# Designing a minibinder against a Jiangella Spo0E-like protein

The target is a Spo0E-like sporulation regulatory protein from Jiangella, possibly just one domain of it. The site is a helical surface where hydrophobic side chains lie among aspartates and arginines.

Target sequence: MLSHPLTAKIRRVDDTLRTLVERRGHSDDPADVLQATETIDHWLDERLALMKTRDGGTDLATSDRRR

Starting 84-residue minibinder: MVRFEIEMKKENRDYVLFIAGKIAEDYAEVVDREVRSEEGSDRAIAIIIAKAELETGERIAEDLRRIFAYEIDKIEVYEEPAPQ

Computed backbone of the complex, before any changes:
Amino acid sequence: MLSHPLTAKIRRVDDTLRTLVERRGHSDDPADVLQATETIDHWLDERLALMKTRDGGTDLATSDRRR
Amino acid sequence: MVRFEIEMKKENRDYVLFIAGKIAEDYAEVVDREVRSEEGSDRAIAIIIAKAELETGERIAEDLRRIFAYEIDKIEVYEEPAPQ
Repeated sequence: MLSHPLTAKIRRVDDTLRTLVERRGHSDDPADVLQATETIDHWLDERLALMKTRDGGTDLATSDRRR
Repeated sequence: MVRFEIEMKKENRDYVLFIAGKIAEDYAEVVDREVRSEEGSDRAIAIIIAKAELETGERIAEDLRRIFAYEIDKIEVYEEPAPQ
């Protein structure tokens, strides 16, 4: 079936995370490990933002949903 | 509540638990996490408990399998009774 457009974006983020996780796990250089860890944190935050938009259904359209 | 059991090599345990916890927190409140390993074994099990329905837990596991294609051996999701 057709996928939600944001689902495709989230899958690309997951693919990026997959690559970073693999690179971090195979690195012997502490600087590369640190860089990868910081980049992973960034993409985890982006992933959360995309999920909230997708699962909220109208976050972009209604942005006024306040708690 | 749901309980995730994630099997992997012991060397990956802190790394896997950190990321899996963050992914699970995107969906639900994580209320517990731990790592179990047997003496003499090079394998470990990361355990995460979250306030979610089983359906949501299955979505989390799907995401984790995609992200950790080679780092985890398997992930299982169980429904856990709410605390009394």

All structures here are modeled, and every verdict on binding is a prediction drawn from them rather than a measurement. Each design is made from the current lead and compared with it. Residues belong to the binder unless marked as the target's.

## The contact faces of both helices

The first design makes I19L in helix 1, where Ile19 rests against target Ile40. This change sharply decreases predicted affinity for the target, and no reliable bound arrangement emerges. Leucine is the same size but branches differently, so the starting interface may be sensitive to shape here.

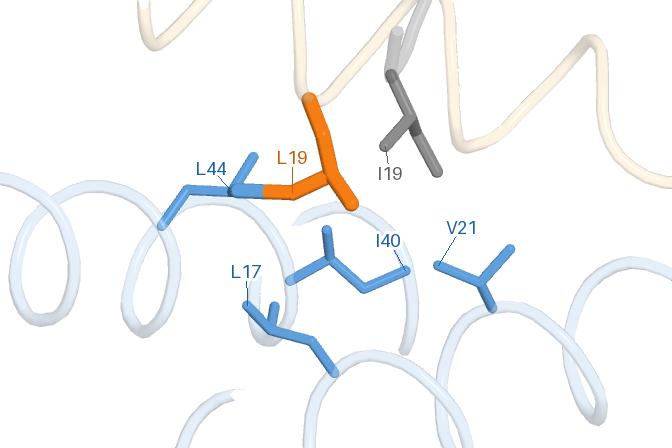
I19L near target Leu17, Val21, Ile40 and Leu44, with the old side chain gray, the new one orange and target residues blue. In every panel, a dashed line is a polar contact in that particular model; the discussion ignores those that don't recur across predictions.

Next come Y27I, F68Y and E71K together. Tyr27 in helix 1 touches target Met51, while Phe68 in helix 2 and Glu71 in the following loop meet target Val21. By the model's reckoning, this variant is a much weaker binder than the current lead. Its placement is uncertain, and none of the three changes can be singled out.

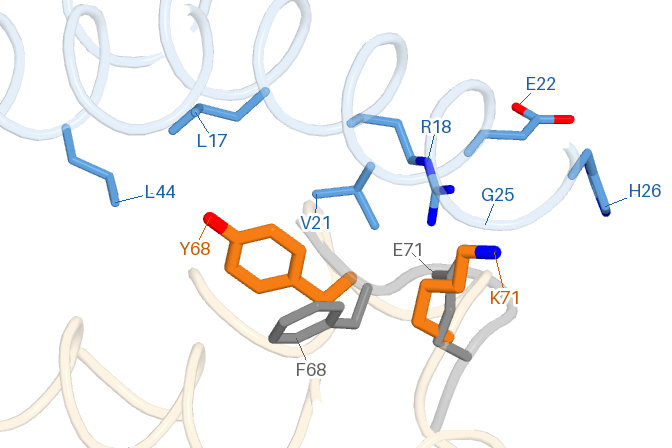
E71K and F68Y overlaid on the earlier pose, near target Arg18, Val21 and Glu22.

I67Y replaces a helix 2 isoleucine lying against target Asp14 and Leu17. It is expected to impair binding. The new contacts cannot be assigned, though an aromatic ring may be too bulky for the space.

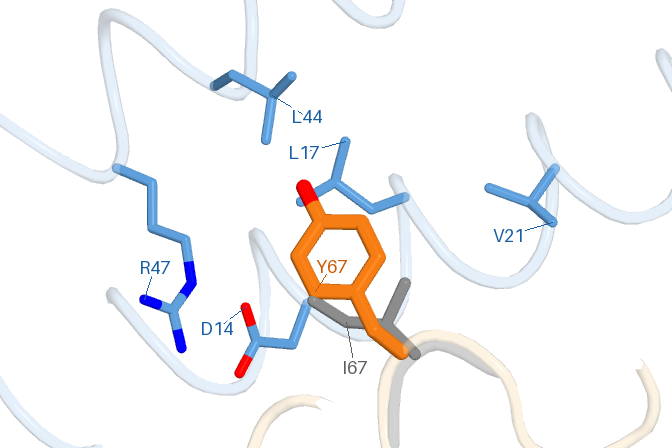
I67Y overlaid on the earlier pose, near target Asp14, Leu17 and Arg47.

Another design pairs I67E with D26T, replacing a helix 1 aspartate that forms a salt bridge with target Arg47 and touches target Leu48 and Met51. The pair greatly decreases predicted affinity and leaves no dependable model of the complex. A carboxylate beside target Asp14 and Leu17 could be costly, but so could losing the bridge.

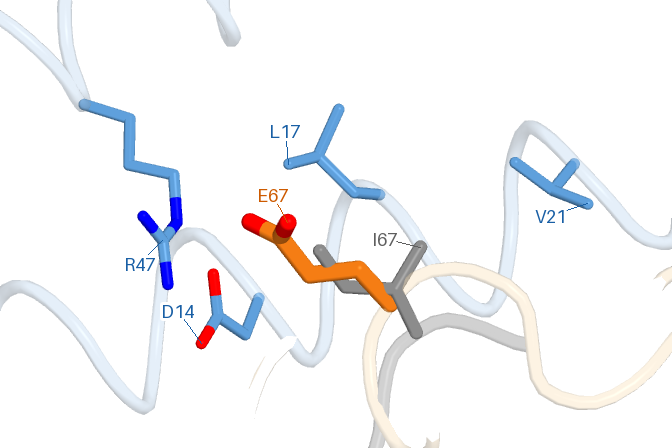
I67E overlaid on the earlier pose, near target Asp14, Leu17, Val21 and Arg47.

I19M returns to the isoleucine touching target Ile40. The model makes this variant a far weaker binder than the current lead, still the starting design, and cannot place it reliably. Methionine is also nonpolar, so hydrophobicity alone seems insufficient in this background.

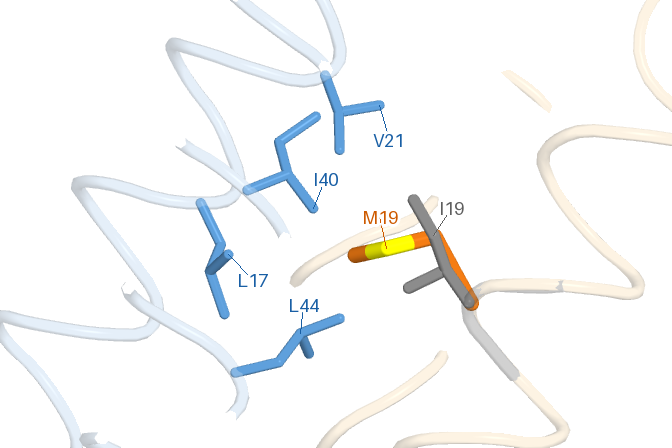
I19M overlaid on the earlier pose, near target Ile40 and Leu44.

## Around target Arg47 and Asp14

D26H alone replaces the aspartate beside target Arg47, Leu48 and Met51. It is predicted to improve binding, and this design becomes the current lead. His26 touches all three plus target Leu44, and hydrogen-bonds to target Arg47 and the backbone of target Leu44. A ring that offers both a flat surface and hydrogen bonds seems to suit this partly greasy patch better than a carboxylate.

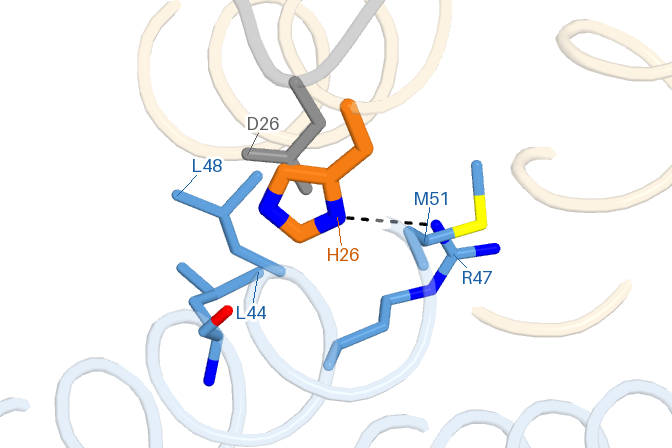
D26H among target Leu44, Arg47, Leu48 and Met51.

R66D reverses the charge of a helix 2 arginine that sits near target Arg11, another positive residue. The change greatly decreases predicted affinity, with no trustworthy pose to inspect. Target Asp14 and Asp15 are also nearby, so aspartate may trade one repulsion for a worse one.

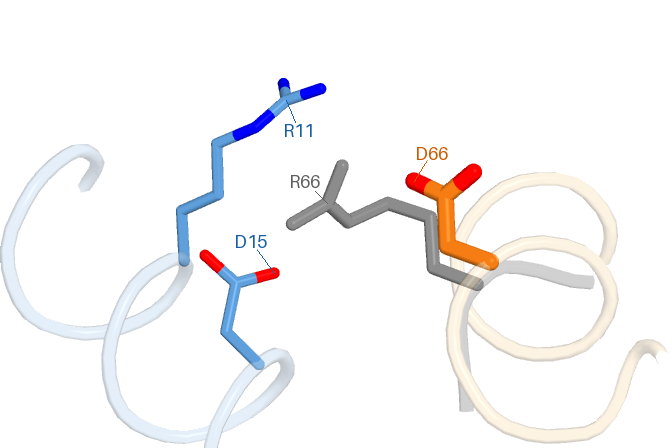
R66D overlaid on the earlier pose, near target Arg11 and Asp15.

I23E and F68M alter helix 1's Ile23, which contacts target Leu44 and Arg47, and Phe68, which contacts target Val21. This variant is computed to be a much weaker binder than the current lead. Its binding geometry is unresolved. Burying a charge against target Leu44 is a plausible cause, though losing the ring may contribute.

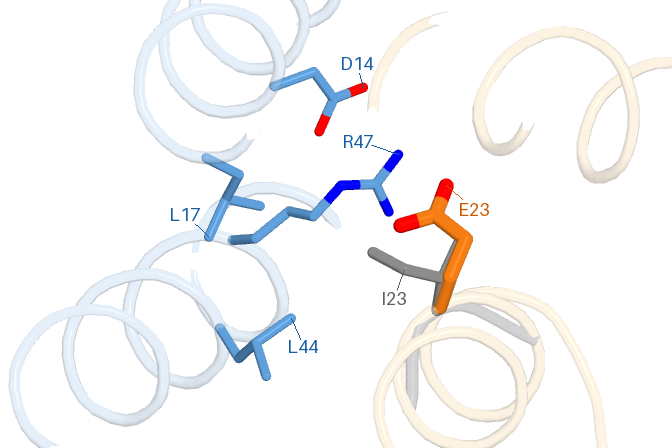
I23E overlaid on the earlier pose, near target Leu17, Leu44 and Arg47.

## Around target Arg24, Asp15 and Asp41

Y15F and R66Y change helix 1's Tyr15, which leans on target Arg24, and the arginine near target Arg11. Together they are expected to improve binding, and both are carried forward. Phe15 contacts target Val21, Arg24 and Ile40, while Tyr66 lies against target Asp14 and Arg18 and hydrogen-bonds to target Asp15. Elsewhere, Lys22 gains a salt bridge with target Asp41, and Ile23 loses touch with target Arg47. Broader nonpolar contact and relief of repulsion could both help, but their shares are unknown.

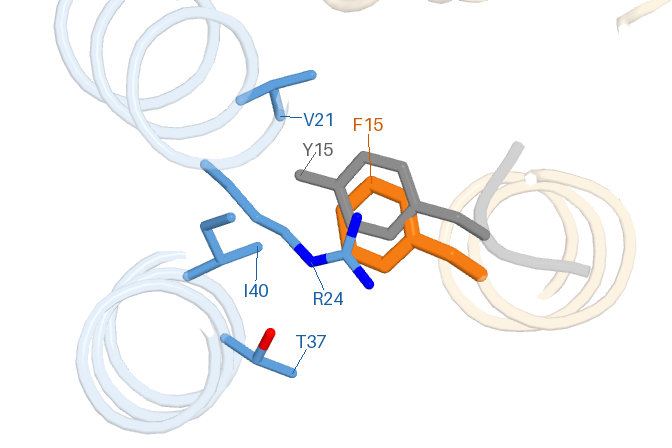
Y15F beside target Val21, Arg24, Thr37 and Ile40.

The next design combines I19L, K22R and Y70I. In helix 1, Ile19 touches target Ile40 and Leu44, and Lys22 meets target Asp41 and Leu44; the loop's Tyr70 rests on target Glu22. These changes greatly increase predicted affinity, and all three enter the current lead.

Arg22 forms salt bridges with both target Asp41 and Asp45 while still lying along target Leu44. Leu19 keeps only target Leu44, and Ile70 has no consistent partner. Phe18 now reaches target Asp41 and Leu44, Ile23 regains target Arg47, and Phe68 slips from target Val21. Arginine's broad charged group spanning two carboxylates is an appealing explanation, but K22R is not tested alone. Notice that I19L, predicted to be damaging earlier, is accommodated in this company.

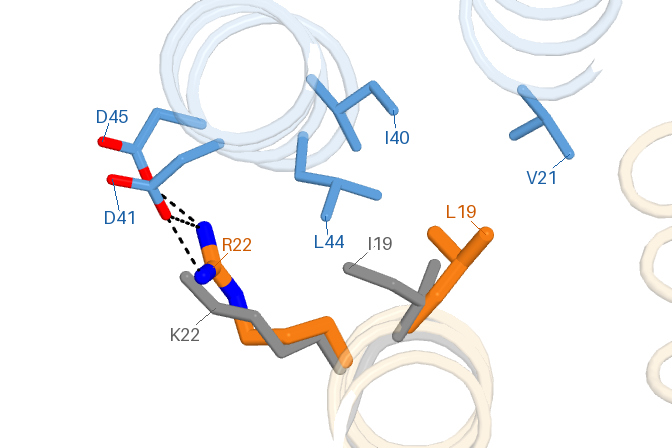
K22R and I19L near target Ile40, Asp41, Leu44 and Asp45.

## Helix 1 near target Leu48 and Met51

H26S comes with D32I. His26 engages target Leu44, Arg47, Leu48 and Met51, whereas Asp32 in strand 2 makes no lasting contact. By the model's reckoning, the variant is a weaker binder than the current lead. Ser26 keeps a hydrogen bond to target Arg47 and touches target Met51, but loses both leucines, the likely cost. Ile32 stays uninvolved, and Phe68 regains target Val21.

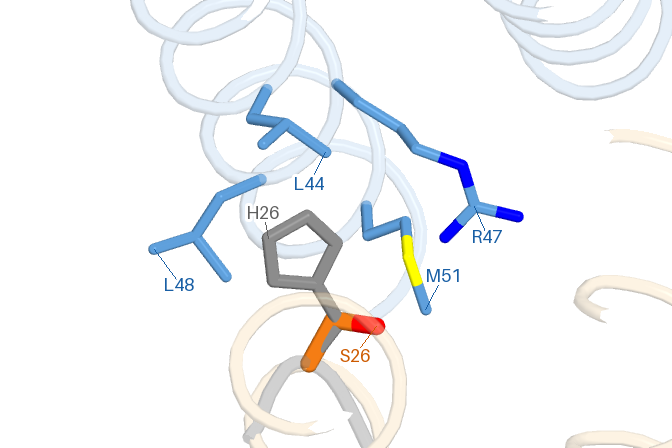
H26S beside target Leu44, Arg47, Leu48 and Met51.

H26S by itself replaces the same histidine. It is predicted to impair binding. Serine again reaches only target Arg47 and Met51, suggesting that the arginine hydrogen bond cannot stand in for the ring's wider contact and its bond to the target backbone.

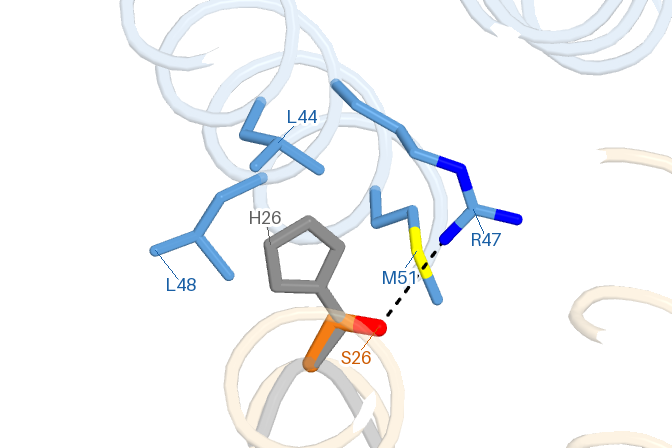
H26S alone, with target Leu44, Arg47, Leu48 and Met51.

E25K with H26S also alters the neighboring glutamate, which has no regular partner on the target. The pair decreases predicted affinity. Lys25 finds no partner either, and Ser26 behaves as before, so the missing histidine is again the likely reason.

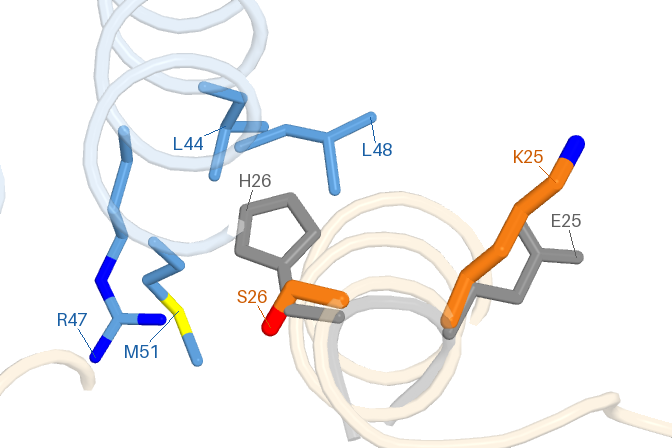
H26S and E25K, with target Leu44, Arg47, Leu48 and Met51.

F15K and H26M replace the ring touching target Val21, Arg24 and Ile40, along with that same histidine. The model rates this variant a far weaker binder than the current lead. Lys15 puts positive charge beside target Arg24, while Met26 keeps histidine's neighbors without its hydrogen bonds. Phe18 and Leu19 lose their contacts, although Phe68 and Ile70 pick up target Val21 and Glu22, respectively. Repulsion, looser packing and missing hydrogen bonds may all contribute.

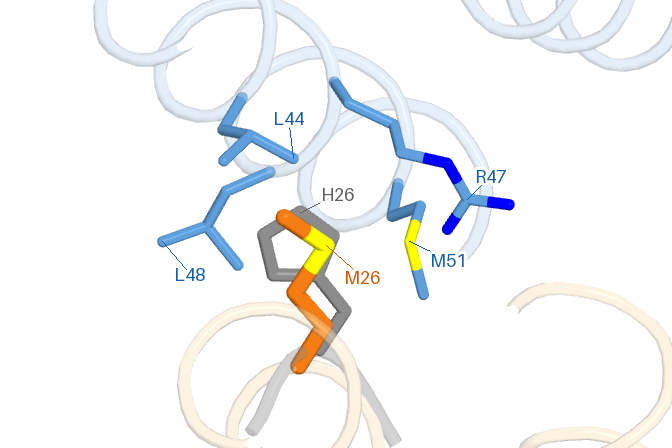
H26M among target Leu44, Arg47, Leu48 and Met51.

## The target's acidic patches

R22N and I23L change the arginine bridging target Asp41 and Asp45 and the isoleucine against target Leu44 and Arg47. They are expected to impair binding severely. Asn22 offers only a hydrogen bond to target Asp41, and Leu23 touches only target Leu44. Phe18 disengages, and Tyr66 loses a backbone hydrogen bond with target Arg18. Leu19, Tyr27 and Phe68 gain contacts, apparently too little to compensate. The lost salt bridges are a likely cause, though I23L may share the blame.

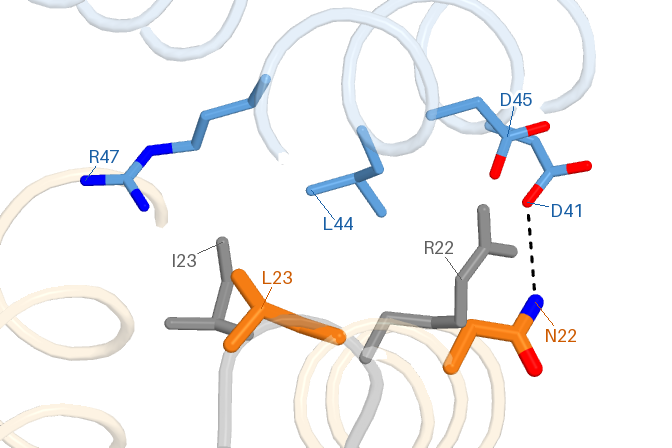
R22N and I23L near target Asp41, Leu44, Asp45 and Arg47.

Y66V, F68Q and A69G alter helix 2 and the loop after it. Tyr66 engages target Asp14, Asp15 and Arg18, while Phe68 and Ala69 merely graze target Val21 and Arg18, respectively. The changes greatly decrease predicted affinity. Val66 only brushes target Asp14 and Arg18, Gln68 stays marginal, Gly69 has no stable contact, and Glu71 loses target Val21. Losing tyrosine's reach and hydrogen bonds may matter most, but glycine could also loosen the loop.

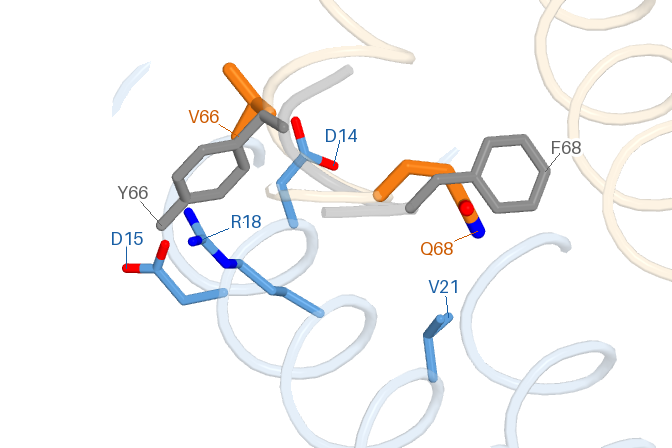
Y66V and F68Q near target Asp14, Asp15, Arg18 and Val21.

## The whole interface

The best design carries Y15F, I19L, K22R, D26H, R66Y and Y70I. It is predicted to bind far better than the start, with a confidently modeled interface.

Final sequence: MVRFEIEMKKENRDFVLFLAGRIAEHYAEVVDREVRSEEGSDRAIAIIIAKAELETGERIAEDLRYIFAIEIDKIEVYEEPAPQ

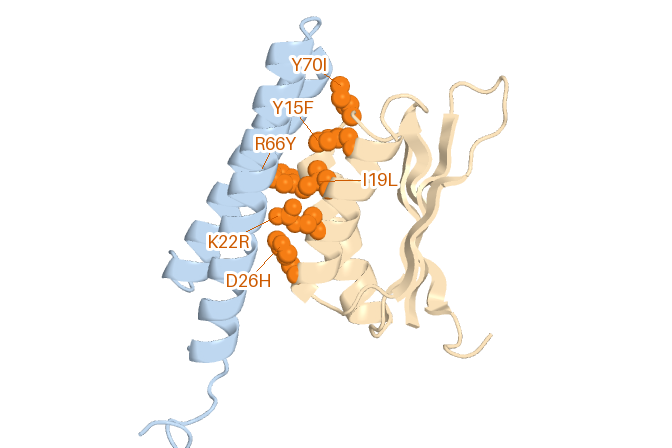
The final complex, with the target pale blue, the binder pale orange and side chains that differ from the start as orange spheres.

Along helix 1, the predictions favor Phe15 against target Val21, Arg24 and Ile40, and nonpolar Phe18, Leu19 and Ile23 around target Leu44. They also favor side chains that combine packing with polar bonds: Arg22 across target Asp41 and Asp45, His26 beside target Arg47 and its flanking leucines, and helix 2's Tyr66 at target Asp14, Asp15 and Arg18. Of the retained changes, only D26H shows its benefit in isolation. Ile67 against target Leu17, Tyr27 against target Met51 and Asp63's salt bridge with target Arg47 provide further contact.

The predictions disfavor serine at binder position 26, aspartate at 66 and tyrosine at 67. Less directly, combined changes argue against lysine at 15, glutamate at 23 or 67, and short side chains at 22 or 66. Even conservative swaps at position 19 need checking in the background where they will be used.